The target is a glycosyltransferase family 2 protein from Bacteroides: MMNDTLSPLVSIIICVYNGEKYLERCLQSAMSQSYKNIEIIVVNDGSMDNTPVIIENYVKLDCRIIVINKQNGGISEARRIGVNRARGKYIQYLDCDDVLMSNAIGCLVNRAEETQADVVVAPFFFCEDGGRKESDCMEFEQMSGIEYLKCILCSRAYWAMWTKFHLRSLYDEGIERLGISFGEDVALSTQILVRSGKVVSINTPILDYYVYSSSVSHDLGESIS

The starting design is a 91-residue minibinder: MKKFTKKEAEEQLDKLMDLIDEKSGGKDTEEIKKLKKVLEEQKEKILSKYDDDELIDQERDFFFVYYVLQAVAPSEYFDLLRNFMKDVLFN

A model of the two together, with the target as the first chain:
Amino acid sequence: MMNDTLSPLVSIIICVYNGEKYLERCLQSAMSQSYKNIEIIVVNDGSMDNTPVIIENYVKLDCRIIVINKQNGGISEARRIGVNRARGKYIQYLDCDDVLMSNAIGCLVNRAEETQADVVVAPFFFCEDGGRKESDCMEFEQMSGIEYLKCILCSRAYWAMWTKFHLRSLYDEGIERLGISFGEDVALSTQILVRSGKVVSINTPILDYYVYSSSVSHDLGESIS
Amino acid sequence: MKKFTKKEAEEQLDKLMDLIDEKSGGKDTEEIKKLKKVLEEQKEKILSKYDDDELIDQERDFFFVYYVLQAVAPSEYFDLLRNFMKDVLFN
Repeated sequence: MMNDTLSPLVSIIICVYNGEKYLERCLQSAMSQSYKNIEIIVVNDGSMDNTPVIIENYVKLDCRIIVINKQNGGISEARRIGVNRARGKYIQYLDCDDVLMSNAIGCLVNRAEETQADVVVAPFFFCEDGGRKESDCMEFEQMSGIEYLKCILCSRAYWAMWTKFHLRSLYDEGIERLGISFGEDVALSTQILVRSGKVVSINTPILDYYVYSSSVSHDLGESIS
Repeated sequence: MKKFTKKEAEEQLDKLMDLIDEKSGGKDTEEIKKLKKVLEEQKEKILSKYDDDELIDQERDFFFVYYVLQAVAPSEYFDLLRNFMKDVLFN
């Protein structure tokens, strides 16, 4: 089938803990993607609020949603479980309080397939107090994962994993888990990027990143400014 | 960029240890003792991967050292670690 490679499966991984305020719009954004060949893996990290009820309702609406319930153990473990379940050619992380643009996955897949890249990086919007500002992102044709890591060290790019659409096969060597709240994106980004021969960019913002007064919404790892 | 031999990598990691000592002023907390211990363990790990005359996989190995040390270092050491990485990767 000539076209099967032109419509690869994408795994969107949403890890959630006590997400009742924002999970619904997050799920709706994943479900409403113009690119249809997706699975939506929701890892519920032991939520104690209304999150499980929200997830149950949405599972009934979309058969592409896959739920994994676990005891609270933190984002590193939740991501490991989500990736272990994933079957897509590509991984996209999505934080439970953020919203994907409707064309996000399609743009990312098109660029990845056109270039045969291991990683596609994309801009996003900072959303706060009714305002919206596009992230400062480099435009480039390609570079190695090591070169991209050097850009992050120089504050020209972001540590956050949801900025990086990437091949699931990059996990085949395994991921060392450090079990810390700060630096999880540093450890994961480093391990994925050192294995990446080809990183490319797009100029289309892929998601709204909401800035709240909570510490969770400020976990970008690094800013350019 | 000049790639490091095994011995040159050892010298750079020993330089990092000296920088940590200088910053602590000889007043090692339990956190700093752990940081130094982890650095020695990572140094030994790198040195065991290679024959004496072999060039190391400098970028991969030093990024692994970096993220492991970040996991245990007190936050006031983060700039020191980042600057060290810049020195070894941008020379």

The site is a largely nonpolar patch that includes the target's I146, L149, L153, W159, L178, V186 and V194, along with charged residues such as K150 and E173. The binder meets it with helices 3 and 4. Below, residues numbered above 91 are the target's, and the rest are the binder's. All structures and binding outcomes are computer predictions, not measurements.

We begin with Q42E in helix 2 and Q70M in helix 3, where neither glutamine touches the target steadily. Is this pair bad news for predicted binding? No, it is very good news, and the candidate becomes the working design. Neither new side chain makes a steady contact either. Elsewhere, Y66 reaches V186 and R82 hydrogen-bonds to the backbone of L153, while R60 loses its salt bridge with E173. The contacts do not reveal which substitution helps.

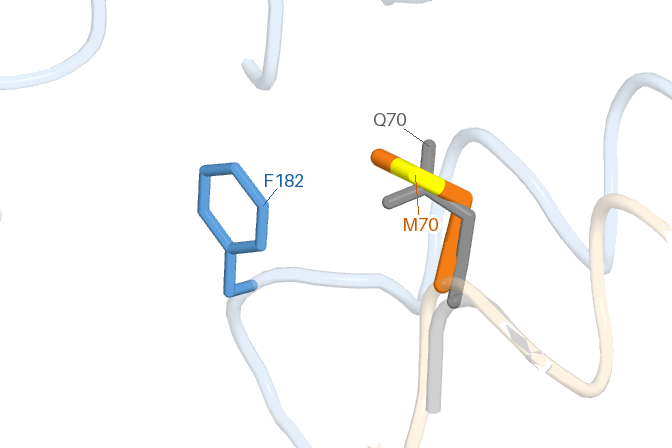
Q70M near the target's F182, with the old side chain gray, the new one orange and target residues blue. Dashes in these pictures mark polar contacts in a single prediction; the discussion ignores those that don't recur across predictions.

Y67G removes a helix 3 ring that rests against L178, V186, A187, T190 and Q191. Would it be worth keeping? Yes, predicted binding improves, and it is carried forward. Glycine only grazes V186, A187 and T190, but the binder shifts, K45 pairs with E176, and F64 trades V194 for E176. The tyrosine may have been propping the helix away from a better fit.

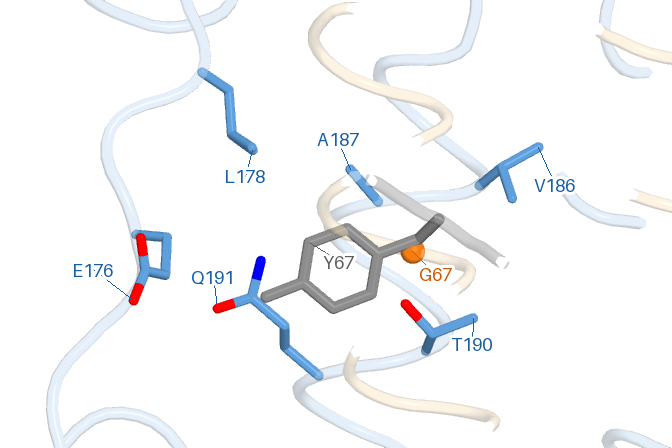
Y67G with the target's E176, L178, V186, A187, T190 and Q191.

E59R replaces a helix 3 glutamate that lies against I146 and forms a salt bridge with K150. Is a colleague right to expect weaker binding? Yes, the prediction is far weaker, so E59 stays. Arginine still touches I146 but loses K150, probably because two positive charges now face each other.

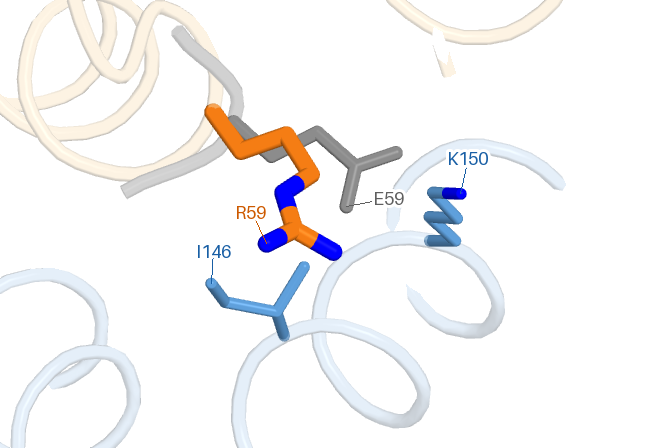
E59R with the target's I146 and K150.

The next candidate combines F64I and V68G in helix 3 with K86Y in helix 4. F64 contacts E176 and Q191, V68 brushes E176, and K86 brushes L153. Do these changes harm modelled binding? No, they help, and all three enter the working design. I64 sits against Q191 and V194, G68 grazes L178, and Y86 meets C154, although F63 loses I146 and L153. Better nonpolar fit is plausible, but no single substitution can take the credit.

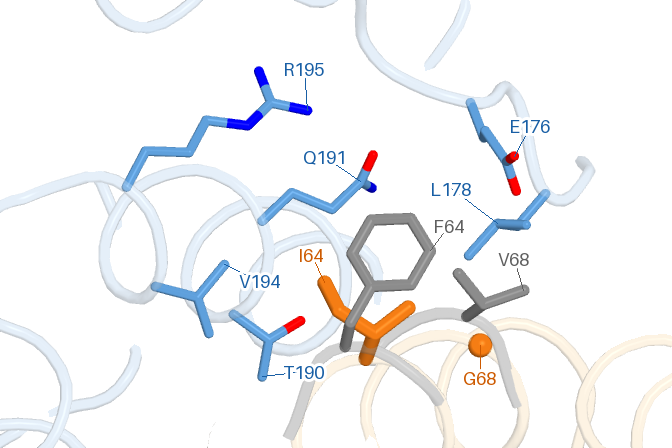
F64I and V68G with the target's E176, L178, T190, Q191, V194 and R195.

Now consider K45D, E59F and L89P. K45 pairs with E176, E59 pairs with K150, and L89 lightly touches K150 and L153. Would this set earn a place? No, predicted binding declines sharply, and it is dropped. The model cannot place the binder reliably, so new contacts are unknown. Lost charge pairs or a proline disrupting helix 4 could be responsible.

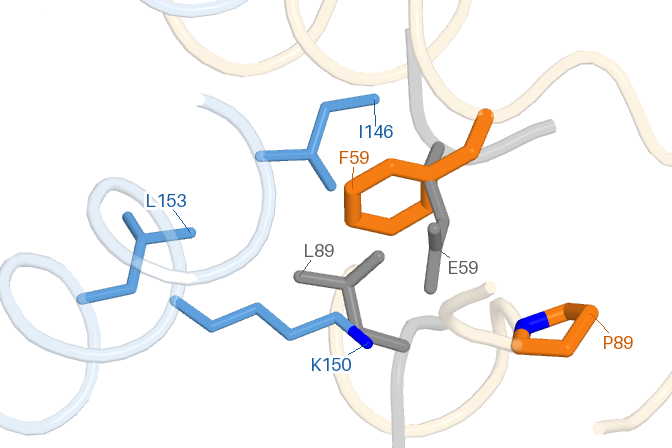
E59F and L89P with the target's I146, K150 and L153.

Y66F and V72T both fall in helix 3, where Y66 nestles against L153, W159 and V186, and V72 just reaches L178. Suppose our colleague predicts poorer binding: does the model agree? No, binding is comparable, and the working design stands. F66 keeps the same partners, suggesting that the hydroxyl is dispensable. T72 has no steady partner, and new salt bridges from E41 and E42 to R177 bring no net gain.

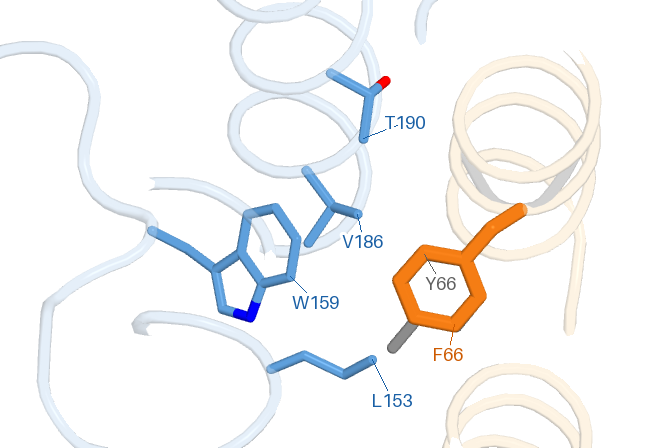
Y66F with the target's L153, W159, V186 and T190.

F63I and Y66H alter neighboring turns of helix 3. F63 touches L149 and K150, while Y66 touches L153, W159 and V186. Does this spell trouble for predicted binding? Yes, it weakens, and neither change is kept. I63 contacts I146 and L149, H66 no longer reaches V186, and R60 loses E173 and V194. Smaller side chains may fill this surface less well, though either substitution could be at fault.

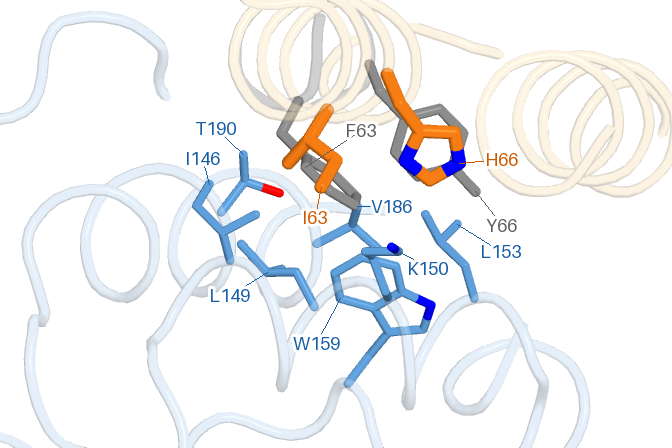
F63I and Y66H with the target's I146, L149, K150, L153, W159, V186 and T190.

Y66A alone trims the side chain facing L153, W159 and V186 to a methyl group. Is that worth adopting? No, computed binding falls steeply, and the tyrosine remains. Alanine holds none of those contacts, and F90 also loses C154. Together with the phenylalanine and histidine results, this suggests that the position needs a large, mostly nonpolar ring.

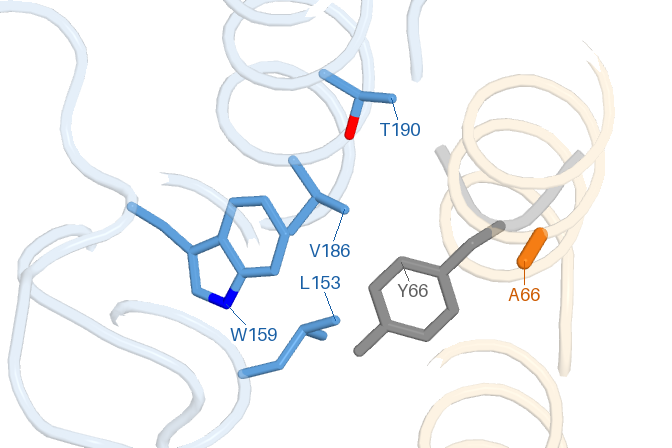
Y66A with the target's L153, W159, V186 and T190.

R60L replaces a helix 3 arginine that, in the working design, pairs with E173, lies along V194 and hydrogen-bonds to its backbone, despite the positive R195 nearby. Is our colleague justified in expecting a weaker binder? Yes, the prediction is weaker, so R60 stays. Leucine only skims I146 and V194, while I64 loses Q191 and Y86 loses C154. Arginine's reach and polar bonds apparently outweigh any repulsion from R195.

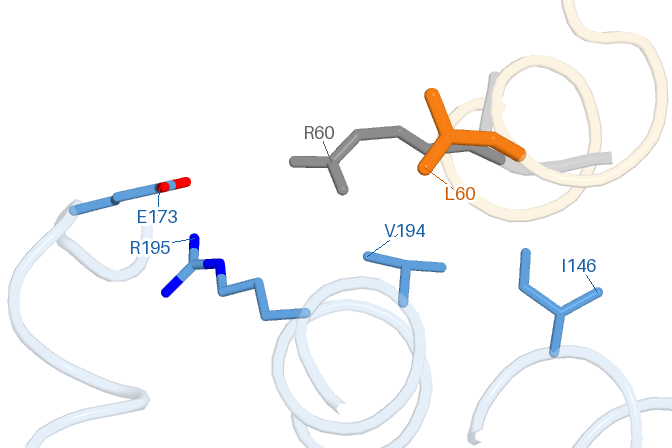
R60L with the target's I146, E173, V194 and R195.

Take S48K, I64E and Y86K together. S48, in helix 2, has no steady partner, I64 touches Q191 and V194, and Y86 touches C154. Are these charges bad news in the model? They are neither good nor bad, and are not adopted. K48 stays clear of the target, E64 grazes V194, and K86 leans on L153. Positions 64 and 86 seem tolerant, although new salt bridges from E41 and E42 to R177 could mask a cost.

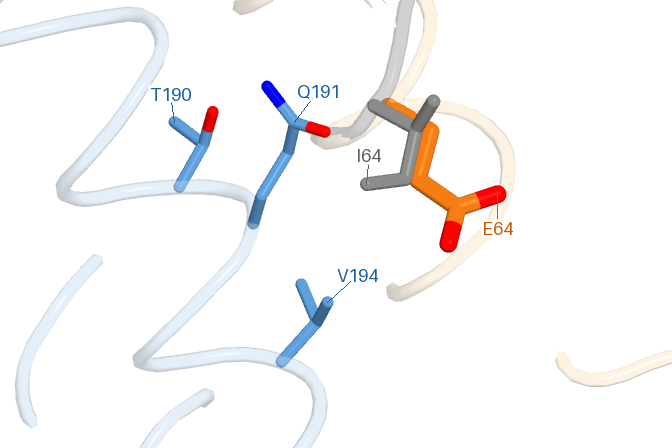
I64E with the target's T190, Q191 and V194.

E42Q restores the original glutamine where glutamate sits near the similarly charged E176. Would it be a useful change? Not especially: predicted binding hardly moves, and E42 remains. Q42 makes only glancing contact with E176. Any repulsion seems unimportant, and the result hints that Q70M drove the first gain, though the surrounding design has since changed.

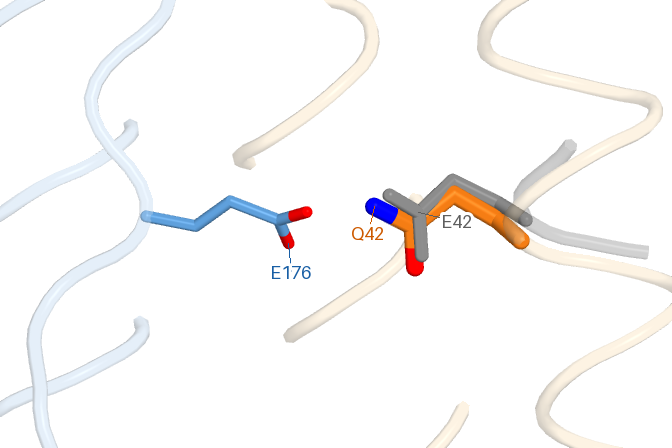
E42Q with the target's E176.

Another candidate carries E42D, F63N and F90Y. E42 lies near E176, F63 contacts L149 and K150, and F90, in helix 4, contacts K150 and C154. Our colleague expects looser binding; is that borne out? Yes, the prediction is much poorer, and the set is discarded. D42 pairs with R177, but N63 keeps only L149 and Y90 only K150. A small polar residue at 63 is a reasonable suspect, but its effect is not isolated.

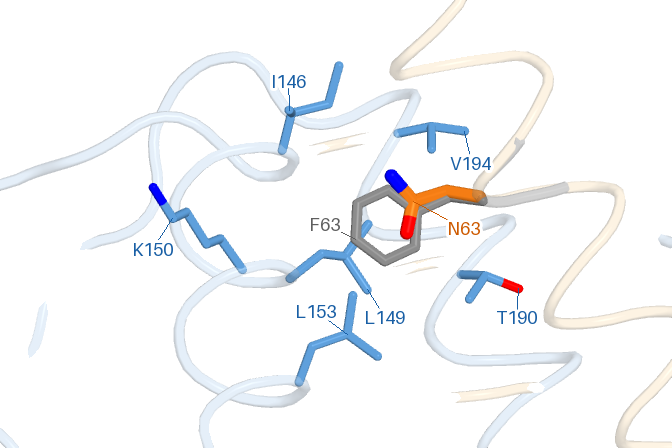
F63N with the target's I146, L149, K150, L153, T190 and V194.

G67F puts a ring where glycine lightly touches V186, A187 and T190. Does modelled binding suffer? Yes, badly, so glycine stays. F67 contacts L178, A187, T190 and Q191, but Y66 and M70 both lose V186, and I64 loses Q191. As with the original tyrosine, bulk here seems to gain contacts at the expense of the helix's overall fit.

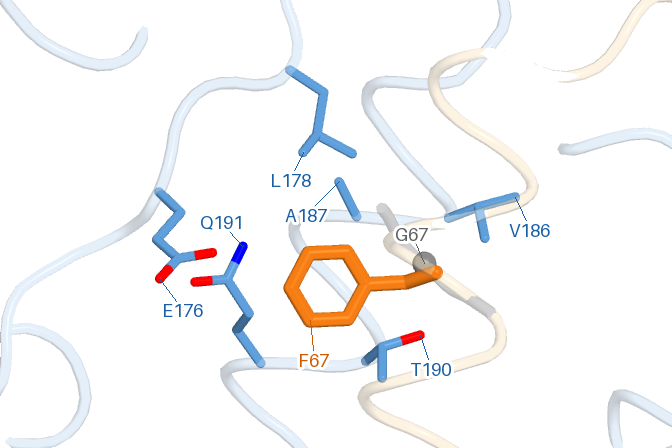
G67F with the target's E176, L178, V186, A187, T190 and Q191.

G68A and F78P change a glycine that brushes L178 and a helix 4 ring that rests on F182. Would they be worth retaining? Not particularly: computed binding is about the same, and the working design is unchanged. Neither new residue touches the target steadily, so the F182 contact appears expendable.

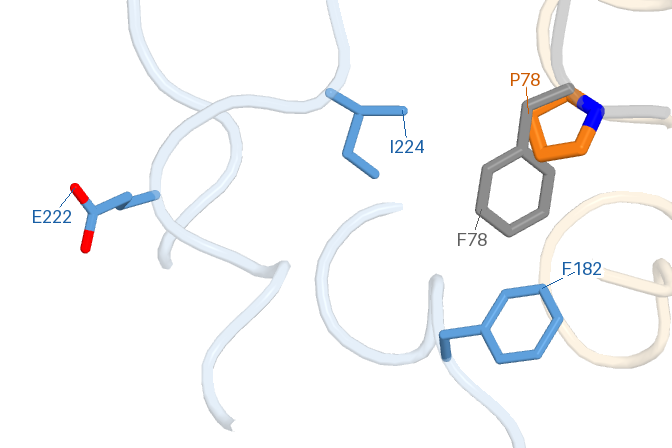
F78P with the target's F182, E222 and I224.

Consider K45H, R60M and G67K. K45 pairs with E176, R60 engages E173 and V194, and G67 grazes V186, A187 and T190. If our colleague forecasts weaker binding, should we agree? Yes, it is predicted to be far weaker, and the candidate is set aside. No trustworthy bound arrangement emerges. Lost salt bridges and crowding at 67 are both plausible causes, and they cannot be separated here.

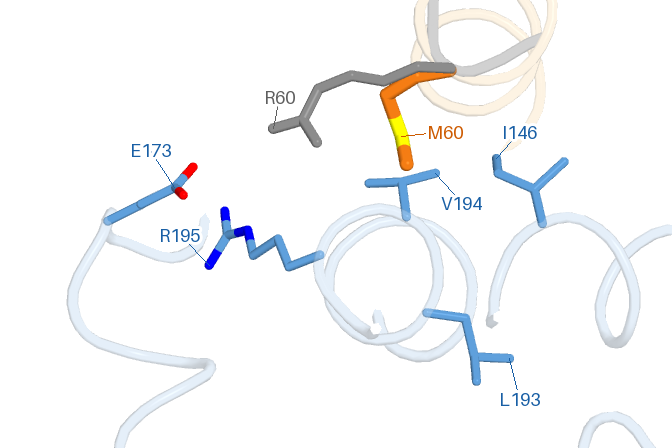
R60M, overlaid on the working design's pose, with the target's I146, E173, L193, V194 and R195.

The best design overall carries Q42E, F64I, Y67G, V68G, Q70M and K86Y. It has a confidently modelled interface and is predicted to bind far better than the start.

Its sequence is: MKKFTKKEAEEQLDKLMDLIDEKSGGKDTEEIKKLKKVLEEEKEKILSKYDDDELIDQERDFFIVYGGLMAVAPSEYFDLLRNFMYDVLFN

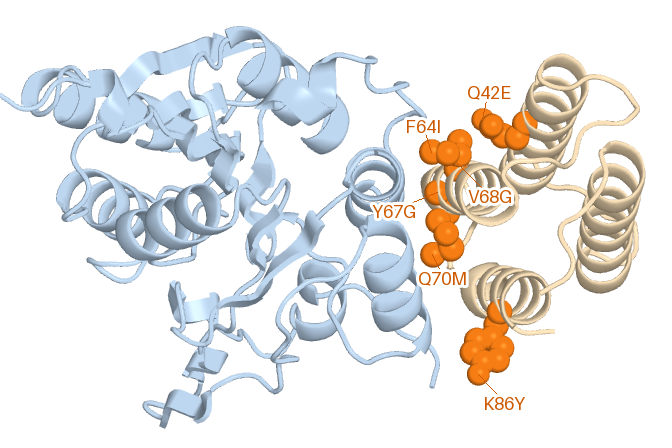
The final complex, with the target pale blue, the binder pale orange and side chains that differ from the start as orange spheres.

For this target, the predictions favor a binder whose helix 3 carries the interface. The clearest preferences are a tyrosine or phenylalanine at 66 against L153, W159 and V186, glycine at 67, glutamate at 59 facing K150, and arginine at 60 reaching E173 and V194. Support for F63, M70, K45 and F90 is less direct, because they change only alongside other residues. Positions 42, 48, 64, 68, 72, 78 and 86 appear more forgiving. The predictions argue against a positive charge at 59, leucine at 60, a small side chain at 66, and a bulky ring at 67, however many target residues it touches.